# Editing a minibinder against an HTH marR-type protein

The target was an HTH marR-type domain-containing protein from Rhodobacterales.

Target sequence: MTQPPVKPTYNGKTYRDIVDEHLRNSRVPAGAGEALVMLDQTLFQMSRQVLKGDLVAAFLRQEDCGLEPAVFQGLAAVVRVANGVGRPAPAQPTVGSLAEELSIDPSRASRIAAALIEKGYVRRAAAQDDGRKSVLEITARGGALLQAFFRFKWQRLVGIFEDWSEEEITTFSRLLGRYAGSLTPTGGGGT

Starting binder: MTLYEAILALMFFIAKASSDPNGRKKAKDFLKKLKKDNPEFSEEEKEELSEAYRNLLFLFFTPH

This is the structural model for those sequences.
């Protein structure tokens, strides 16, 4: 838990005192207190990075393409629907499917679609099964931007581990997987 | 559960779901479950969870 320089207290105890008390009443080794406090702080910072979308923001700054992160999220959503990523089958994306995919209201989805069309990453077309419906199609320019992002993402990921030994990577992957399983109830039996 | 724990749970769930042909629906259902199971989250905190969801879909559901 990240705090200002003054250490907060909780009913007259510091955060570390509370952790130490819990360790004494558990099967967790008593000597693990410092590591658990540091781990808690690290996990908190990771959650903030996810919320802020730092990787996407860094990419868009490097590309200097004037695209807002939310609009770029929309481009990726159009492609996920079109290619059936995480879905039983591909489908023709619409403003409605964009709203559903991103869990946003239709007016926000409409504005994102309009921005993508204006910048040439997506175009409007008529649906195959209902000419009154407008579908969204990715352009070659939109495809190229997404490919550039995937290269950027993988270059960054590989770069993080370049100074790590094989044993370190393998151990980290195993331990992180075990922790992740404990956070979700599916780790013990698939439910 | 705290908001940061919910974001991490969402991250690990979405990463695992990215290899599932029904993973998008499962990810959205899990987001709804996290909001339902944590009624103490403010409306702002629920929106932050939704923003994390959108970022995580982008990171994990659009593999190269």
């Amino acid at each position: 838990m990240t705090q200002p320089p003054v250490k907060p207290t909780y009913n007259g105890k510091t955060y570390r005192d509370i952790v130490d008390e819990h360790l004494r009443n558990s099967r967790v080794p008593a000597g693990a207190g410092e590591a658990l406090v540091m781990l808690d702080q690290t996990l908190f910072q990771m959650s903030r990075q996810v919320l802020k979308g730092d990787l996407v923001a860094a990419f868009l700054r490097q590309e200097d393409c004037g695209l807002e992160p939310a609009v770029f999220q929309g481009l990726a959503a159009v492609v996920r629907v079109a290619n059936g990523v995480g879905r039983p089958a591909p489908a023709q994306p619409t403003v409605g499917s964009l709203a559903e995919e991103l869990s946003i209201d239709p007016s926000r989805a409409s504005r994102i679609a309009a921005a993508l069309i204006e910048k040439g990453y997506v175009r409007r077309a008529a649906a195959q099964d209902d000419g009154r419906k407008s579908v969204l199609e990715i352009t070659a320019r939109g495809g190229a931007l997404l490919q550039a992002f995937f290269r950027f993402k993988w270059q960054r990921l590989v770069g993080i581990f370049e100074d790590w030994s094989e044993e370190e990577i393998t151990t980290f992957s195993r331990l992180l997987g075990r922790y992740a399983g404990s956070l979700t109830p599916t780790g013990g039996g698939g439910t | 559960m705290t908001l940061y724990e919910a974001i991490l749970a969402l991250m690990f769930f979405i990463a695992k779901a990215s290899s599932d042909p029904n993973g998008r629906k499962k990810a959205k259902d899990f987001l709804k479950k996290l909001k339902k199971d944590n009624p103490e989250f403010s409306e702002e905190e629920k929106e932050e969870l939704s923003e994390a969801y959108r970022n995580l879909l982008f990171l994990f559901f659009t593999p190269h």

Every structure and binding outcome here came from computation, and none was measured.

## Tyr53 to Gln, Phe61 to Lys

This variant ranked far worse than its parent, the starting design. Binder Phe61, in the tail, had rested against target Val85 and Gly86, while Tyr53 only grazed the target. No reliable pose emerged for the variant, so the cause stayed unclear.

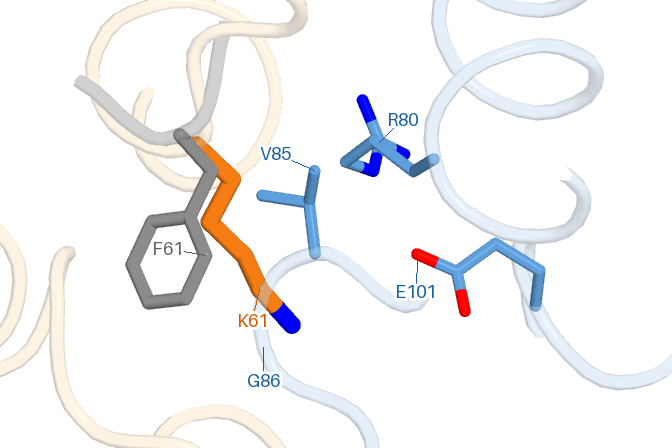
Phe61 to Lys near target Val85 and Gly86, with the old side chain gray, the new one orange and target residues blue. In every panel, a dashed line is a polar contact in that particular model; some don't hold up in repeat predictions, and the text doesn't count them.

## Ile7 to Gln, Arg54 to His, Thr62 to Ser

Predicted binding was far weaker, again without a trustworthy pose. In the parent, Ile7 met target Ser47 and Val50, Arg54 hydrogen-bonded to the backbone of target Leu102 and Ser103, and Thr62 touched target Phe150. Disturbing any of these could have mattered.

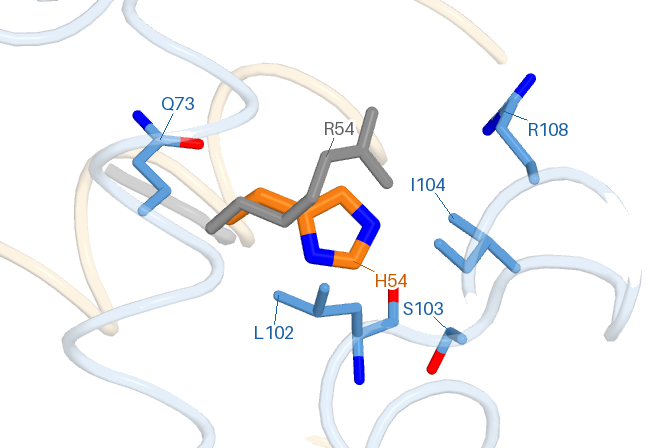
Arg54 to His near target Leu102, Ser103 and Ile104.

## Ile7 to Leu, Lys25 to Glu

The predicted effect was negative. In the binder's first helix, Leu7 left target Ser47 and Val50 for Leu51, and neighboring binder residues lost target Asp40 and Leu43. Binder Glu25 gained contacts with target Gly86 and Pro88, so the shifted first helix seemed the likelier cost.

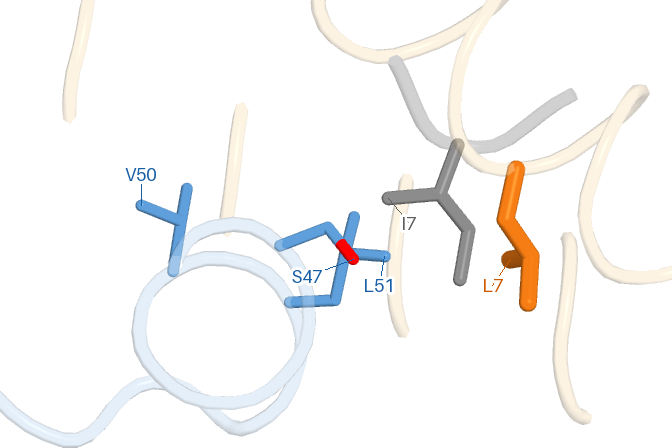
Ile7 to Leu near target Ser47, Val50 and Leu51.

## Pro21 to Phe, Leu56 to Ile

The ranking hardly moved, and the parent stayed. Binder loop residue 21 kept its backbone hydrogen bond to target Arg87, and its new ring reached target Pro88 without evident benefit. Binder Ile56 met target Val50, as leucine had.

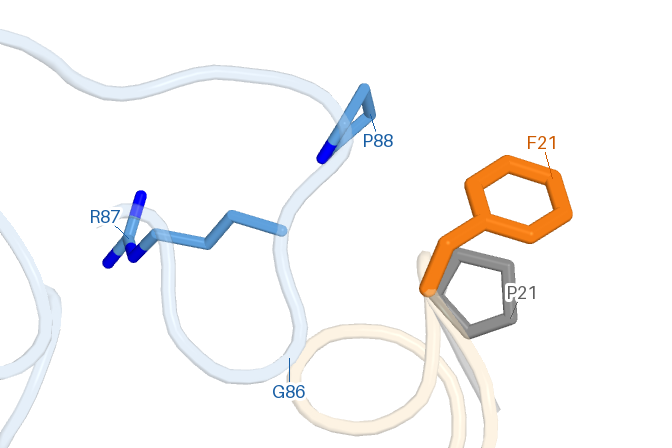
Pro21 to Phe near target Arg87 and Pro88.

## Asp20 to Ser, Phe61 to Tyr

This pair was predicted to impair binding. Binder residue 20 remained peripheral, and Tyr61 added target Arg80 to the old ring's contacts. Elsewhere, though, binder Glu51 and Arg54 lost hydrogen bonds to target Gln73 and Leu102, respectively, perhaps outweighing that gain.

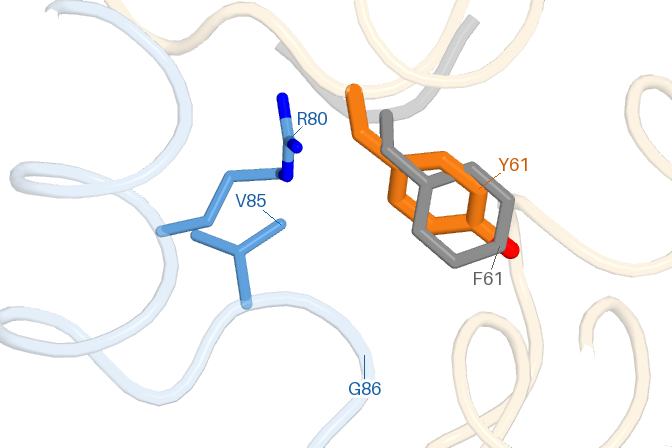
Phe61 to Tyr near target Arg80, Val85 and Gly86.

## Tyr4 to Asp, Glu48 to Asp

The variant ranked higher and became the parent. Binder Tyr4 had hydrogen-bonded to target Asp40 and leaned on Leu43 and Phe44. Asp4 kept Phe44, hydrogen-bonded to target Ser47 and formed a salt bridge with target Arg48. Since binder residue 48 simply kept touching target Leu51, the new charge pairing was the more plausible explanation.

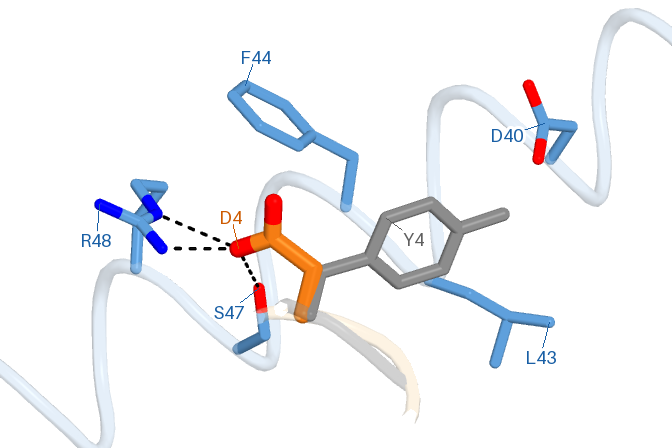
Tyr4 to Asp near target Phe44, Ser47 and Arg48.

## Phe12 to Leu, Arg24 to Tyr

Predicted binding was weaker. Binder Phe12 had covered a hydrophobic patch of target Leu176, Tyr179, Ala180 and Leu183; the smaller leucine reached only Leu176 and Ala180. In the second helix, Tyr24 gave up arginine's salt bridges to target Glu100 and Glu101. Either loss could have contributed.

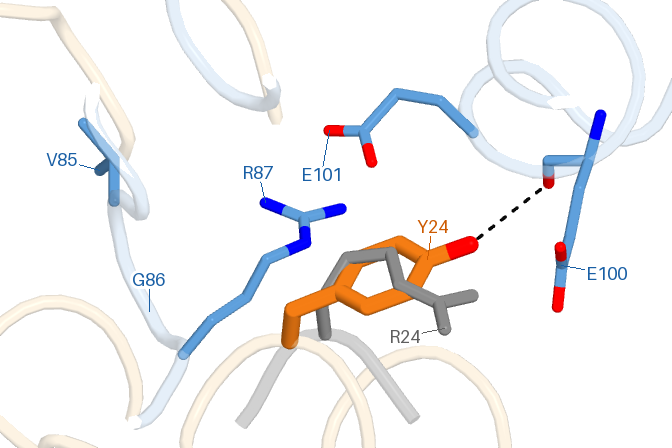
Arg24 to Tyr near target Arg87, Glu100 and Glu101.

## Met11 to Pro, Phe58 to Ile

The predicted effect was neutral, leaving the parent in place. Binder Phe58, in the third helix, occupied a largely hydrophobic pocket. Ile58 retained target Phe72, Gln73, Ala76 and Phe149 but lost Val56, Leu146 and Phe150, suggesting that a smaller nonpolar group could suffice. Binder residue 11 remained marginal, even as helix-disrupting proline.

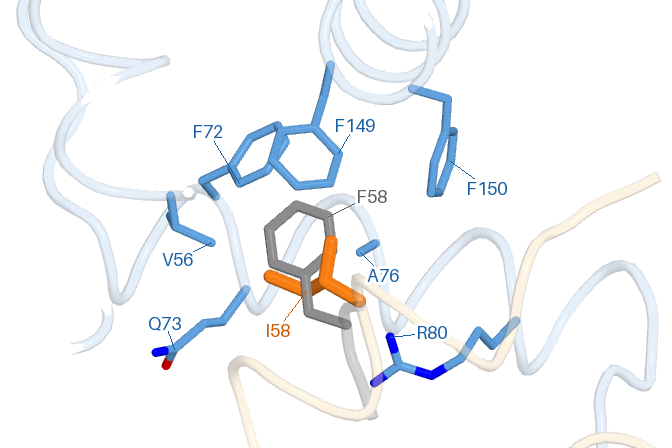
Phe58 to Ile near target Phe72, Ala76 and Phe149.

## Arg54 to Leu, Phe58 to Gln

Together these edits ranked lower. Binder Leu54 could not supply arginine's hydrogen bond to the target Leu102 backbone, and it lost target Ile104. Binder Gln58 lost target Leu146, Phe149 and Phe150; its amide probably suited the oily pocket poorly.

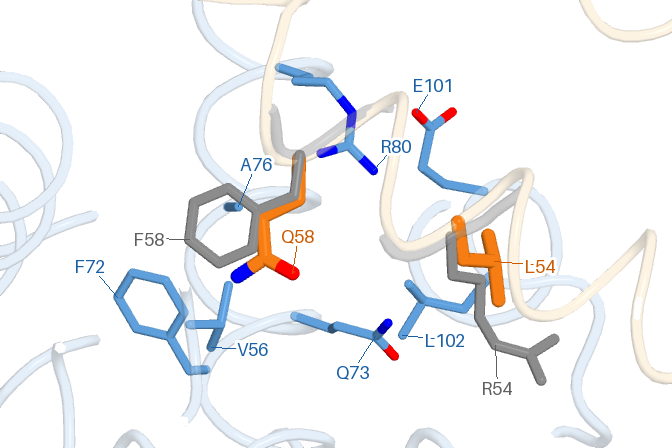
Phe58 to Gln and Arg54 to Leu near target Phe72, Gln73 and Leu102.

## Leu8 to Gly, Phe61 to Tyr

The predicted effect was strongly negative. Binder Leu8 had lain against target Leu43 and Ser47, whereas glycine, which has no side chain and favors helices poorly, only skimmed Ser47. Binder Tyr61 again added target Arg80. The drop exceeded that of the earlier Tyr61 variant, casting suspicion on glycine.

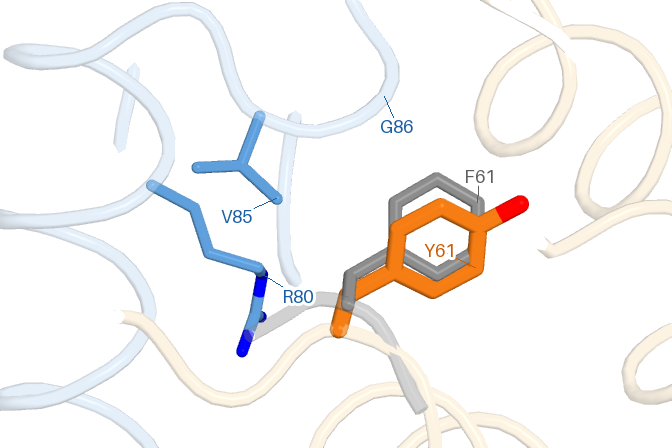
Phe61 to Tyr beside target Arg80, Val85 and Gly86.

## Arg24 to Phe, Phe58 to Met

These edits were predicted to improve binding, and both were carried forward. Binder Phe24 traded salt bridges for packing against target Glu100 and Glu101, removing a positive charge beside target Arg87. Flexible, nonpolar Met58 kept most of its pocket, including target Val56 and Phe149. Neither edit could be credited alone, but the salt bridges at 24 appeared dispensable.

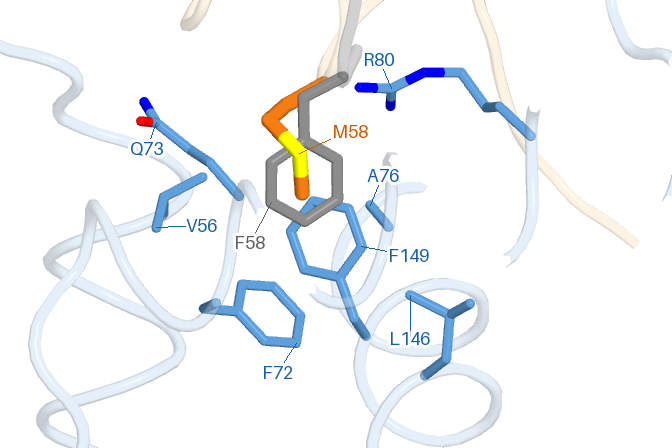
Phe58 to Met near target Val56, Phe72 and Phe149.

## Pro21 to Leu, Lys28 to Ile, Pro63 to Ile

Predicted binding was essentially unchanged, so the parent remained. Binder Leu21 preserved the backbone bond to target Arg87. Ile28 lost the salt bridge to target Glu100, and Ile63 kept target Val79 while losing Ala76, Arg80 and Phe150. These contacts apparently counted for little.

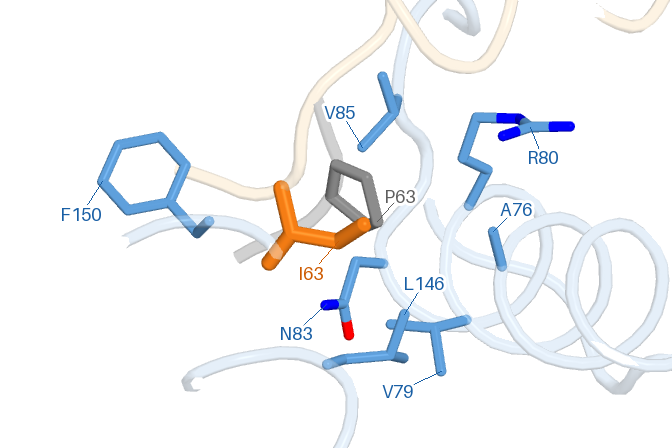
Pro63 to Ile near target Ala76, Val79 and Arg80.

## Ser19 to Lys, Phe24 to Met, Leu59 to Met

This variant ranked better and became the parent. Binder residue 19 made no lasting target contact either way. Met24 kept target Gly86 and Glu101 but released Arg87 and Glu100; Met59 lost target Leu55 but kept its backbone bond to Lys153. The gain may have arisen elsewhere: binder Asn22 reached target Pro88, and the Phe61 backbone hydrogen-bonded to target Arg80.

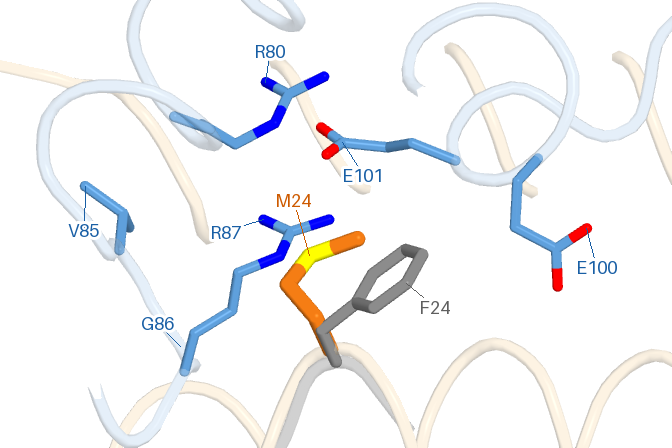
Phe24 to Met near target Gly86, Arg87 and Glu101.

## Met24 to Gln, Glu47 to Asp, Asn55 to Trp

Predicted binding became much weaker. Binder Gln24 gained a hydrogen bond to target Glu100 but lost Glu101, and the shorter Asp47 lost the salt bridge to target Arg108. Bulky Trp55 touched more of the target, yet forfeited asparagine's hydrogen bonds to target Gln73 and the Val50 backbone. Added bulk seemed a poor substitute for well-placed polar groups.

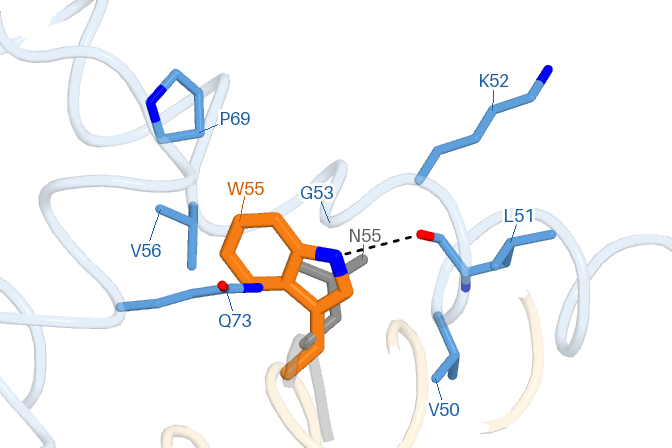
Asn55 to Trp near target Val50, Leu51 and Gln73.

## Ile7 to Asp, Leu57 to Phe

The variant ranked far lower. Binder residue 57 touched target Arg80 either way. Asp7, however, left target Ser47 and Val50 for Leu51, and binder Asp4 lost its bonds to target Ser47 and Arg48. A charge against this partly nonpolar surface probably unsettled the first helix.

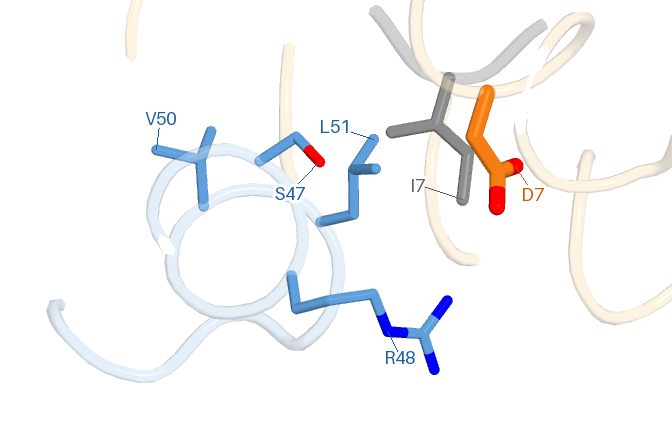
Ile7 to Asp near target Ser47, Val50 and Leu51.

## Leu3 to Ile, Met11 to Phe, Asp48 to Met

This combination ranked level with the parent, which was retained. Binder residue 3 still only brushed target Arg48, and binder Met48 still met target Leu51. Phe11 made fuller contact with target Met46 and Val50 than methionine had, without apparent reward.

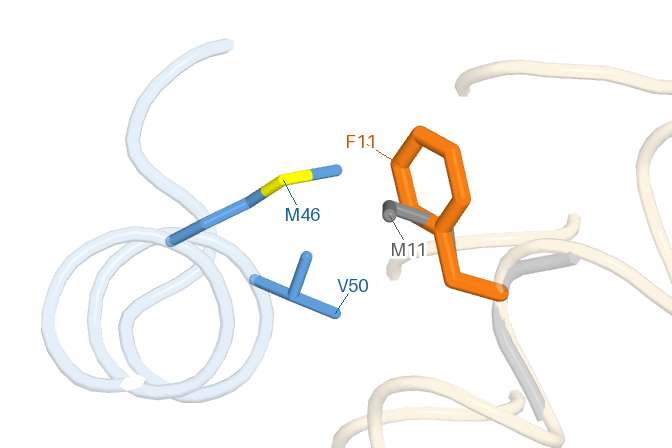
Met11 to Phe near target Met46 and Val50.

## Glu51 to Gly, Ala52 to Arg

The predicted effect was negative. Binder Arg52 gained contacts with target Leu51 and Lys52, but Gly51 and binder Asp48 both lost target Leu51. Glycine may have loosened the third helix, and arginine beside a target lysine may have added repulsion.

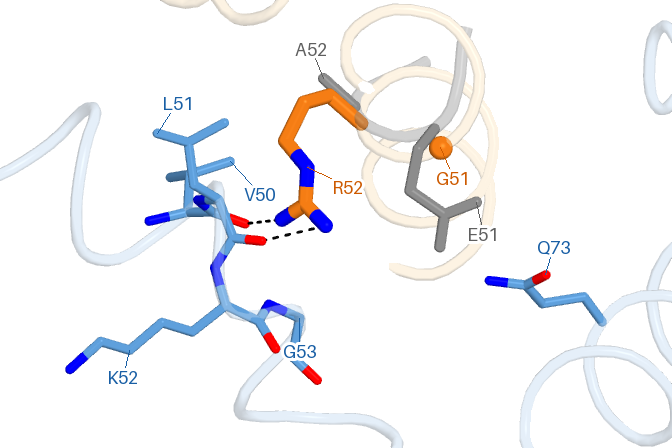
Ala52 to Arg and Glu51 to Gly near target Leu51 and Lys52.

## What the target wanted

The best design ranked far above the start, with a confidently predicted interface. It carried Asp4, Lys19, Met24, Asp48, Met58 and Met59.

Final binder: MTLDEAILALMFFIAKASKDPNGMKKAKDFLKKLKKDNPEFSEEEKEDLSEAYRNLLMMFFTPH

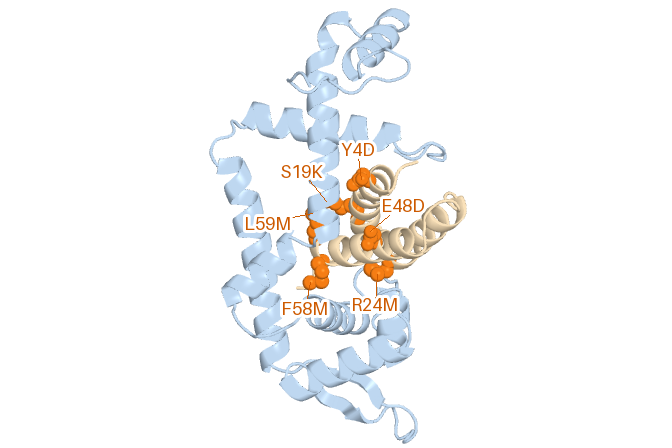
The final complex, with the target pale blue, the binder pale orange and side chains differing from the start as orange spheres.

Because edits always came in groups, each preference was an inference. In the binder's first helix, the predictions favored Asp4 facing target Ser47 and Arg48, Ile7 against Val50, Leu8 against Leu43, and a large aromatic at 12 over the Leu176 patch.

In the middle of the binder, they favored backbone hydrogen bonds to target Gly86 and Arg87, with nonpolar methionine at 24. In the third helix, they favored Glu47 reaching target Arg108, Arg54 and Asn55 bonding to the target backbone, and a hydrophobic residue such as methionine at 58, followed by Phe61 in the tail.

Binder positions 11, 21 and 48 appeared tolerant. The predictions argued against replacing Ile7, putting glycine at 8 or 51, placing a polar group at 58, and trading the hydrogen bonds at 54 and 55 for hydrophobic contact.